The target is a TLDc domain-containing protein from Paramecium.

Target sequence: MYLGSRDGLKAEYFWNKVNNKDNLLMVFKSKSGSIFGAYSPCKWDYSGSANKQDDTLSSFIFSQTHDQIYNLKENNKNQAIHCHINRGPSYGNYNDININGDFTDGYSELGCDYQFDRNNNKNYKTHLYGQEKPEIQECVIYQIQFN

Starting binder sequence: MKNRIFIIDGEKKFSKETLEKIEKILEEEKFKKNVEIKVPDIEDLTPEERKIVEEYILIAVKIFARKIREGKIKA

All structures and outcomes here come from computational predictions assessed at the binding interface, not from measurements.

Q: Binder E36 lies in a strand, pairing its backbone with target Q145 and resting against target Q145 and N147. What does E36→M do?

A: Predicted affinity is about the same, so the starting sequence remains the working design. Methionine keeps the backbone hydrogen bond but loses contact with target N147. Strand pairing uses main-chain atoms, which probably explains the tolerance.

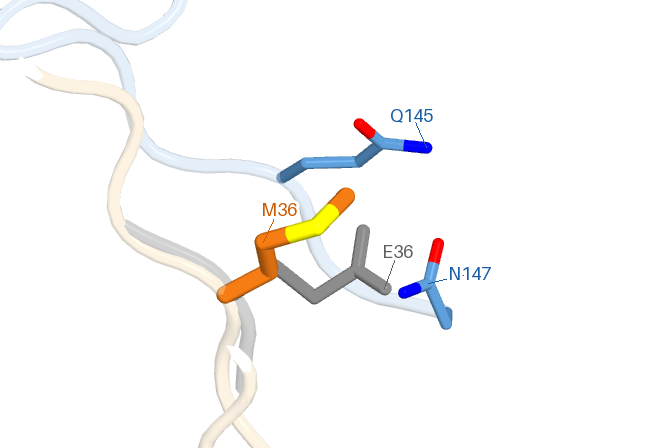
Binder change E36→M, with the old side chain in gray, the new one in orange and target Q145 and N147 in blue. Dashes in these pictures mark polar contacts in a single prediction; the text goes by what most predictions agree on, which may be fewer bonds.

Q: Binder I59, in the second helix, touches target I35, F62 and Q64. How does E36→F + I59→V fare, shortening it while placing a ring beside target Q145?

A: The pair comes out level in the prediction and is not kept. Both new residues retain their predecessors' partners, so the smaller valine apparently still reaches this partly hydrophobic patch.

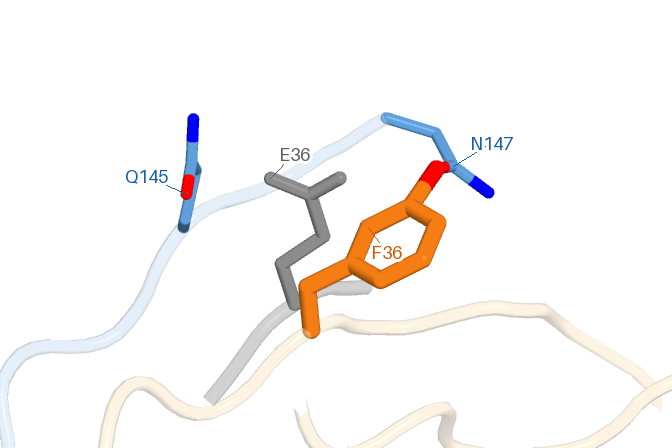
Binder change E36→F beside target Q145 and N147.

Q: Binder R4, in the first strand, has no lasting target contact. What follows from R4→K + E36→M, with methionine again beside target Q145?

A: The modelled interaction hardly shifts, and the working design stands. Lysine preserves the positive charge and likewise stays off the target, while methionine behaves as it does alone.

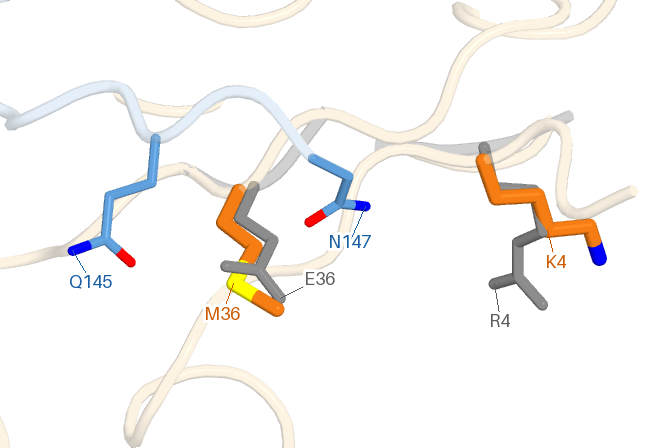
Binder changes R4→K + E36→M, with target Q145 and N147.

Q: Binder I37, in the pairing strand, meets target Y142 and I144, while binder Y56, in the second helix, lies against target V27, E138, V140 and Y142. What about I37→K + Y56→E?

A: Predicted affinity is far lower, and both changes are discarded. The binder cannot be placed reliably, so there are no new contacts to read. Putting charges against largely nonpolar surface probably carries a heavy desolvation cost, though this round cannot divide the blame.

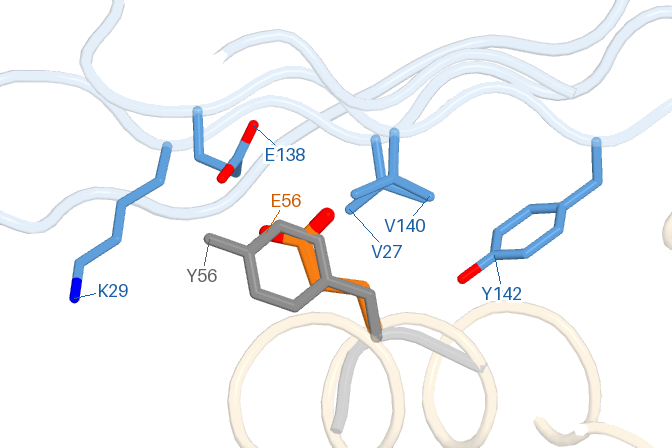
Binder change Y56→E, with target V27, K29, E138, V140 and Y142.

Q: Binder K38 pairs its backbone with target Q143 and lies along target Q143 and Q145. Does K38→Y matter?

A: It is computed to be roughly neutral and is not adopted. Tyrosine keeps those contacts and adds a hydrogen bond to target Q145, which may do little more than replace a bond to water.

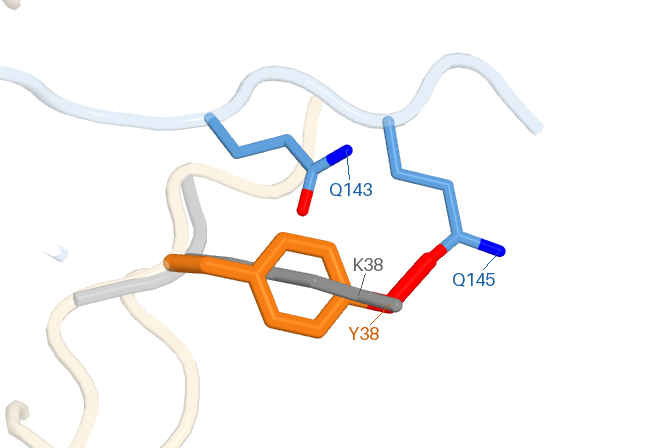
Binder change K38→Y beside target Q143 and Q145.

Q: Binder A75 ends the chain against target F146. What happens with K38→R + A75→K, which also alters the strand residue facing target Q143 and Q145?

A: Predicted affinity holds steady, and neither change is kept. Arginine maintains the backbone pairing but leaves target Q145, and the terminal lysine finds no stable partner. Both lost contacts seem peripheral.

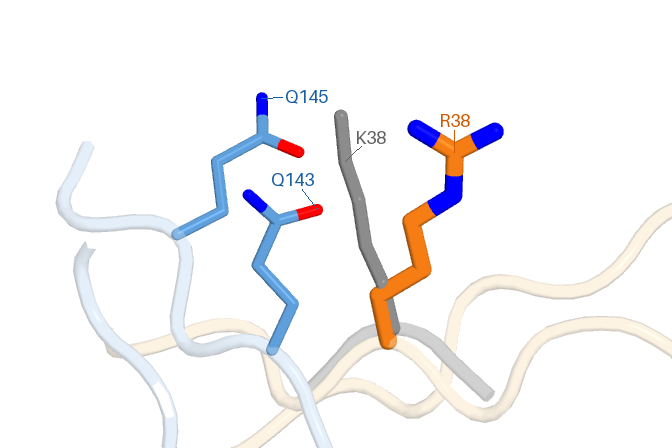
Binder change K38→R near target Q143 and Q145.

Q: Binder I57 touches target Y142 and hydrogen-bonds to it through the backbone, while binder Y56 covers target V27, E138, V140 and Y142. How does Y56→E + I57→L compare?

A: It comes out behind in the prediction and is dropped. Leucine preserves the isoleucine's contacts, whereas glutamate reaches only target V27 and V140. The likelier cause is losing the ring and bringing a negative charge near target E138, although that change is not isolated.

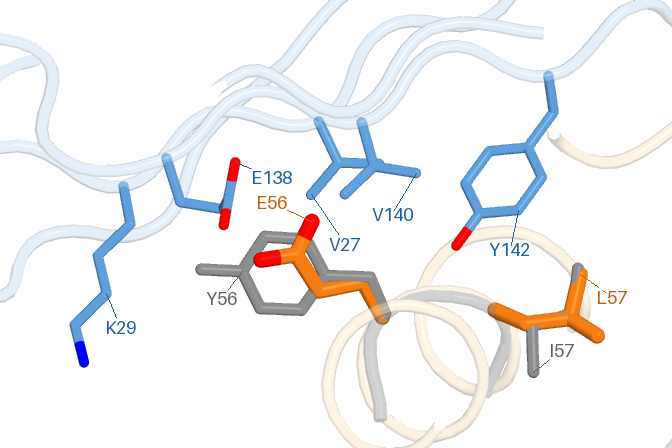
Binder changes Y56→E + I57→L, with target V27, K29, E138, V140 and Y142.

Q: Binder N34, early in the pairing strand, only grazes target N147. What is the effect of N34→S?

A: The modelled interaction is about as strong as before, so asparagine stays. Serine forms a hydrogen bond to target N147, but a bond at the end of the chain may be too exposed to add much.

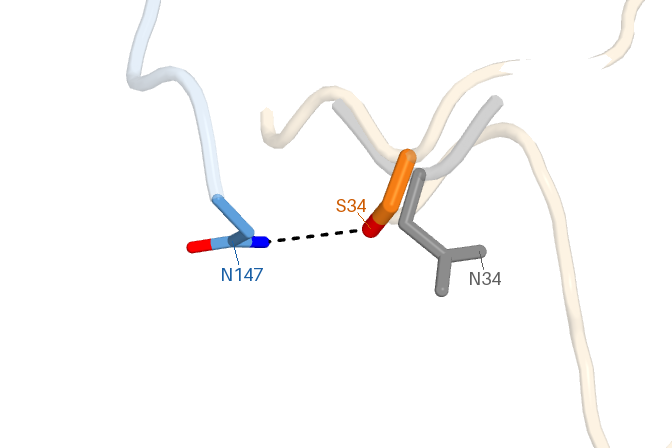
Binder change N34→S beside target N147.

Q: Where does N34→L + E36→Y lead, with more hydrophobic side chains on the binder strand facing target Q145 and N147?

A: The prediction is essentially a tie, and the working design is unchanged. Leucine only brushes target N147, and tyrosine keeps the backbone bond to target Q145 without the former packing. Extra bulk appears to find no pocket here.

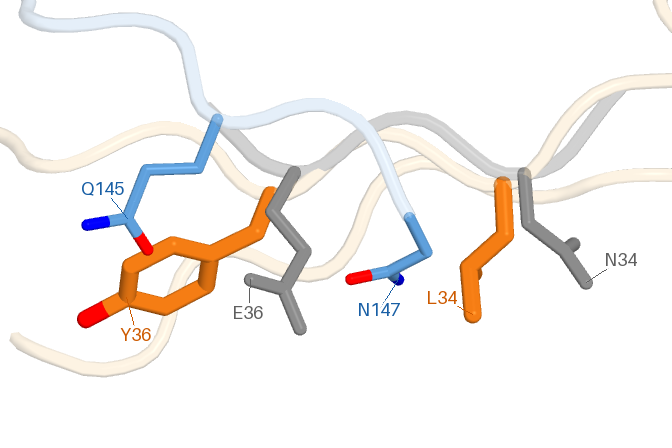
Binder changes N34→L + E36→Y near target Q145 and N147.

Q: Binder F64, in the second helix, sits against target Y39, I144 and F146, and binder E36 against target Q145 and N147. What does E36→S + F64→M give?

A: Predicted affinity is higher, and this becomes the working design. Serine keeps the strand pairing and hydrogen-bonds to target N147. Methionine trades target F146 for L25 and F60, while binder I63 picks up target L25 and I69. The new polar bond, the resettled helix or both could be responsible.

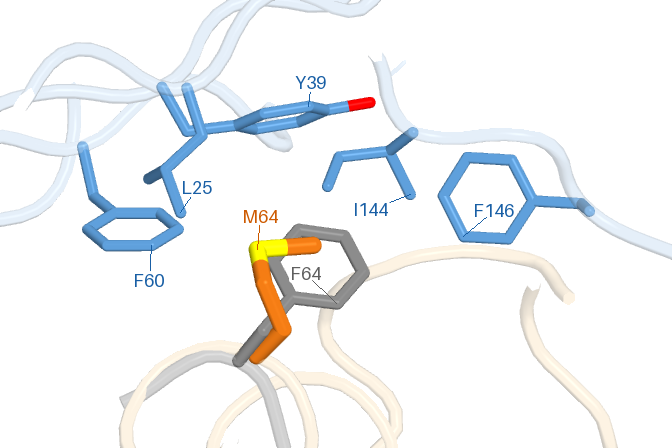
Binder change F64→M among target L25, Y39, F60, I144 and F146.

Q: The binder's terminal A75 now makes only glancing contact with target F146. What comes of A75→T?

A: Computed affinity barely moves, and alanine is retained. Threonine rests more fully on target F146, but a chain end is probably too mobile to profit.

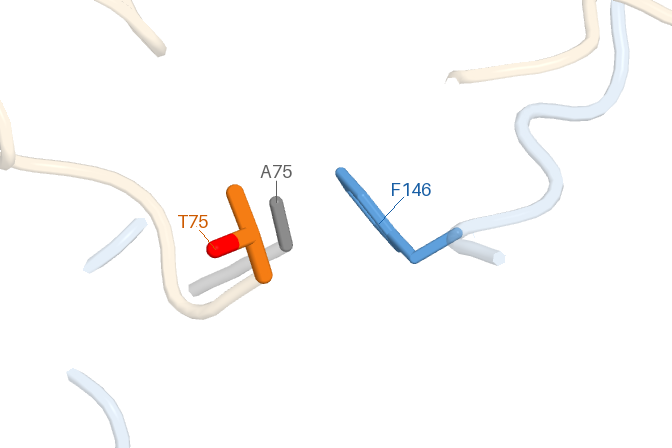
Binder change A75→T beside target F146.

Q: Binder K67, late in the second helix, lies across target F60 and I69 and hydrogen-bonds to target N71. How does K67→R fare?

A: The change is computed to be favorable and joins the working design. Arginine has the same partners. Elsewhere, the binder's tail regains contacts with target S58 and F146, while binder I59 leaves target I35 and binder R66 loses its salt bridge to target D67. These exchanges offer no clear explanation, though the flat guanidinium group may suit a site combining an aromatic ring and an amide.

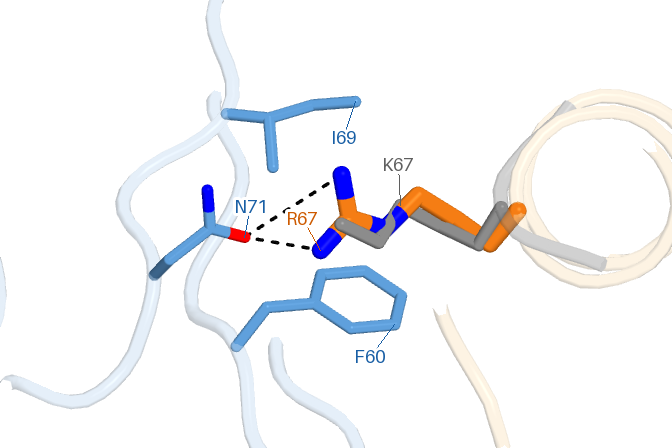
Binder change K67→R against target F60, I69 and N71.

Q: Binder I59 now touches target F62 and Q64, and binder R67 engages target F60, I69 and N71. What about I59→N + R67→P?

A: The modelled interaction gets much weaker, and the pair is rejected. Asparagine hydrogen-bonds to target Q64 but gives up target F62, and proline scarcely reaches target F60. Lost hydrophobic packing and proline's tendency to disrupt helices probably both contribute.

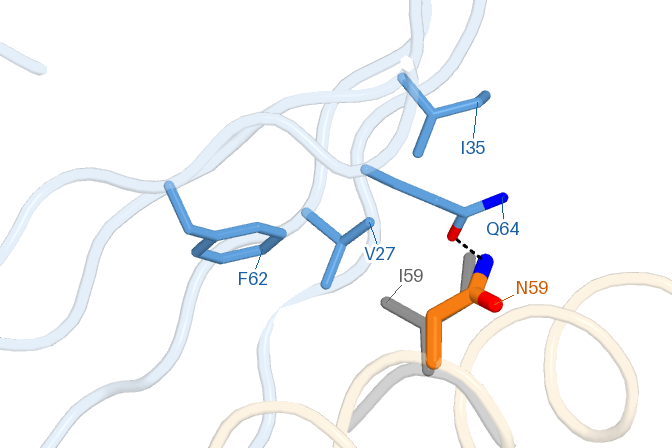
Binder change I59→N, with target V27, I35, F62 and Q64.

Q: Binder I57 leans on target Y142 and bonds to it through the backbone. What does I57→L do alone?

A: Predicted affinity is little changed, so the working design keeps isoleucine. Leucine makes both of the same contacts. This supports the reading that Y56→E drives the loss when the two are combined.

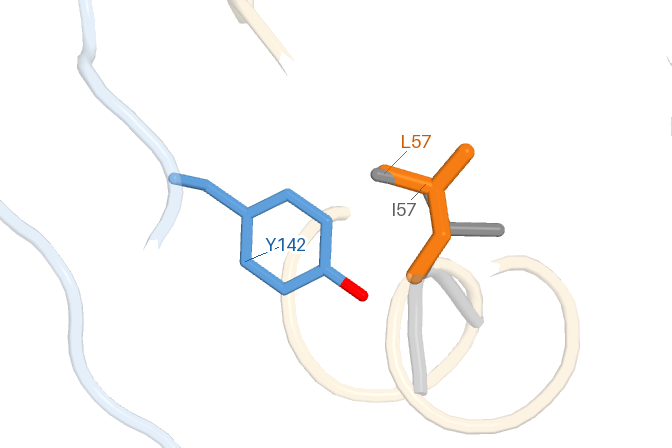
Binder change I57→L beside target Y142.

Q: In the working design, binder N34 touches target N147 and pairs with its backbone. Does N34→K make a difference?

A: It comes out about even in the prediction and is set aside. Lysine makes only marginal contact with target N147, suggesting that this end of the strand pairing is dispensable.

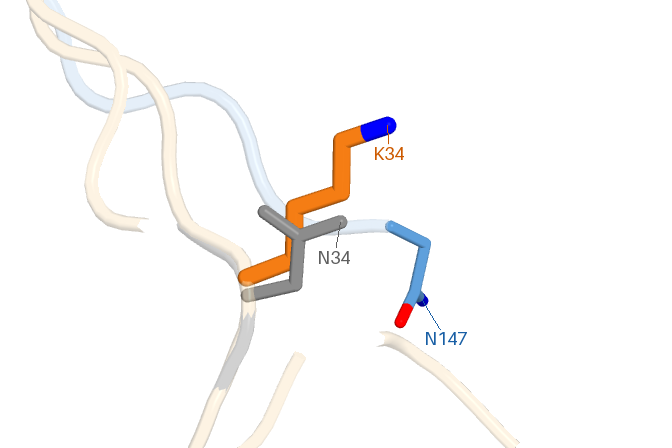
Binder change N34→K near target N147.

Q: Binder Y56 covers target V27, E138, V140 and Y142, and binder R67 meets target F60, I69 and N71. What results from Y56→E + R67→A?

A: The combination is computed to be unfavorable and is not carried forward. Glutamate retains only target V140, and alanine only target F60. Binder R66 recovers its salt bridge to target D67, but that apparently cannot offset thinner packing at two places along the helix.

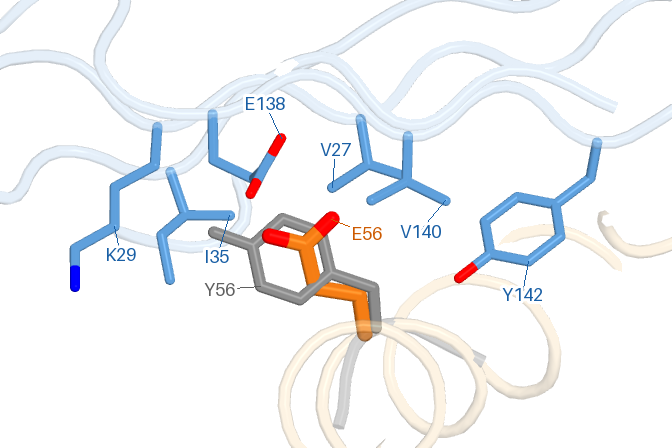
Binder change Y56→E, with target V27, K29, I35, E138, V140 and Y142.

Q: Binder M64 nestles among target L25, Y39, F60 and I144, while binder R66 just skims target D67. How does M64→L + R66→M compare?

A: There is no real difference in predicted affinity, and the working design stays. Leucine keeps target L25 and I144, and the new methionine lightly touches target I69. Binder position 64 seems to accept different hydrophobic shapes, and the charge at 66 seems to matter little.

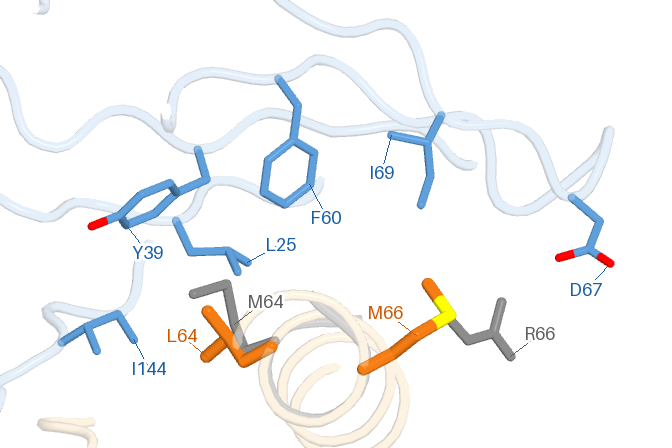
Binder changes M64→L + R66→M, with target L25, Y39, F60, D67, I69 and I144.

Q: Binder L58, in the second helix, has no persistent target contact, whereas binder R67 meets target F60, I69 and N71. What does L58→E + R67→K do?

A: Predicted affinity is lower, so neither change is taken up. Lysine keeps the same partners and glutamate stays off the target, but binder K74 loses target T56 and S58. The result fits the earlier preference for arginine, although glutamate could also unsettle the binder's own fold.

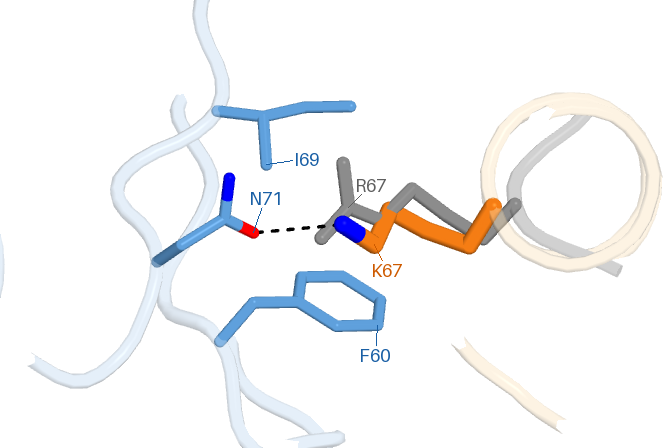
Binder change R67→K against target F60, I69 and N71.

Q: Binder I57 contacts target Y142, and binder M64 contacts target L25, Y39, F60 and I144. What happens with I57→L + M64→F?

A: The pair comes out ahead in the prediction and becomes the working design. Leucine keeps its hold on target Y142, and phenylalanine touches target L25, Y39, I144 and F146. Binder A60 gains target L25, and binder R66 again forms its salt bridge to target D67. Since I57→L alone is neutral, the ring probably helps, perhaps in concert with leucine. The earlier gain from E36→S + F64→M may therefore owe more to serine, though no round isolates it.

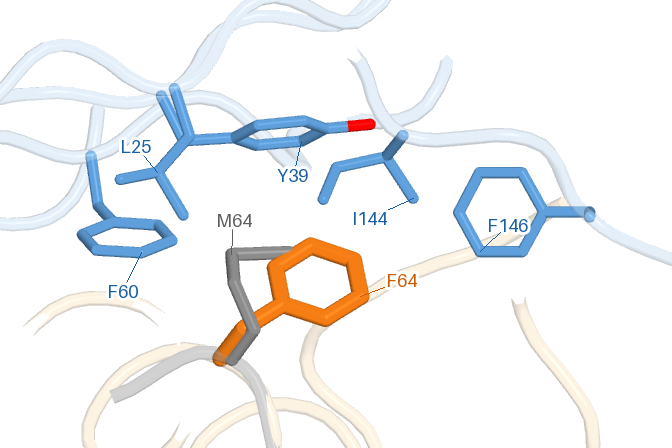
Binder change M64→F among target L25, Y39, F60, I144 and F146.

The best design overall carries E36→S + I57→L + K67→R, and its predicted affinity is far higher than that of the start.

Final binder sequence: MKNRIFIIDGEKKFSKETLEKIEKILEEEKFKKNVSIKVPDIEDLTPEERKIVEEYLLIAVKIFARRIREGKIKA

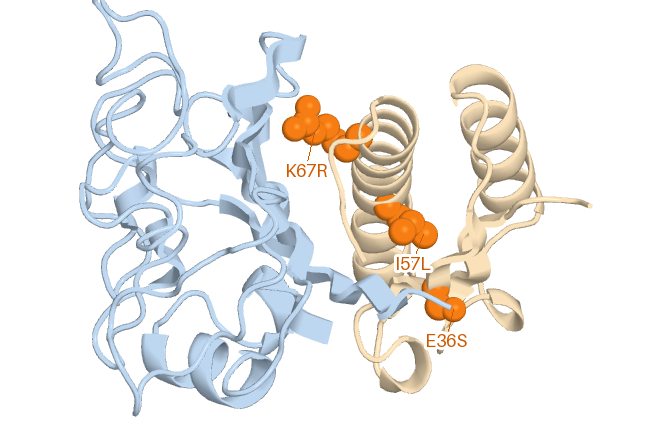
The final complex, with the target in pale blue, the binder in pale orange and side chains that differ from the start as orange spheres.

The predictions favor a binder that pairs a strand with target Q143 through N147 and lays a hydrophobic helix face over the neighboring sheet. On that helix, the favored arrangement has tyrosine at binder position 56 over target V27, V140 and Y142, leucine or isoleucine at binder 57, and a branched nonpolar residue at binder 59. Binder 64 suits a large hydrophobic side chain, with phenylalanine doing best alongside binder L57. The clearest single preference is arginine over lysine at binder 67, facing target F60, I69 and N71.

On the binder's strand, backbone pairing seems to matter more than most side chains. Binder positions 34, 36 and 38 tolerate variety, with serine a plausible choice at 36, while binder I37 supplies nonpolar packing against target Y142 and I144. The predictions disfavor designs with charges at binder 37 and 56, a polar residue at 59, glutamate at 58, or proline or alanine at 67, although each of these warnings rests on changes made in pairs.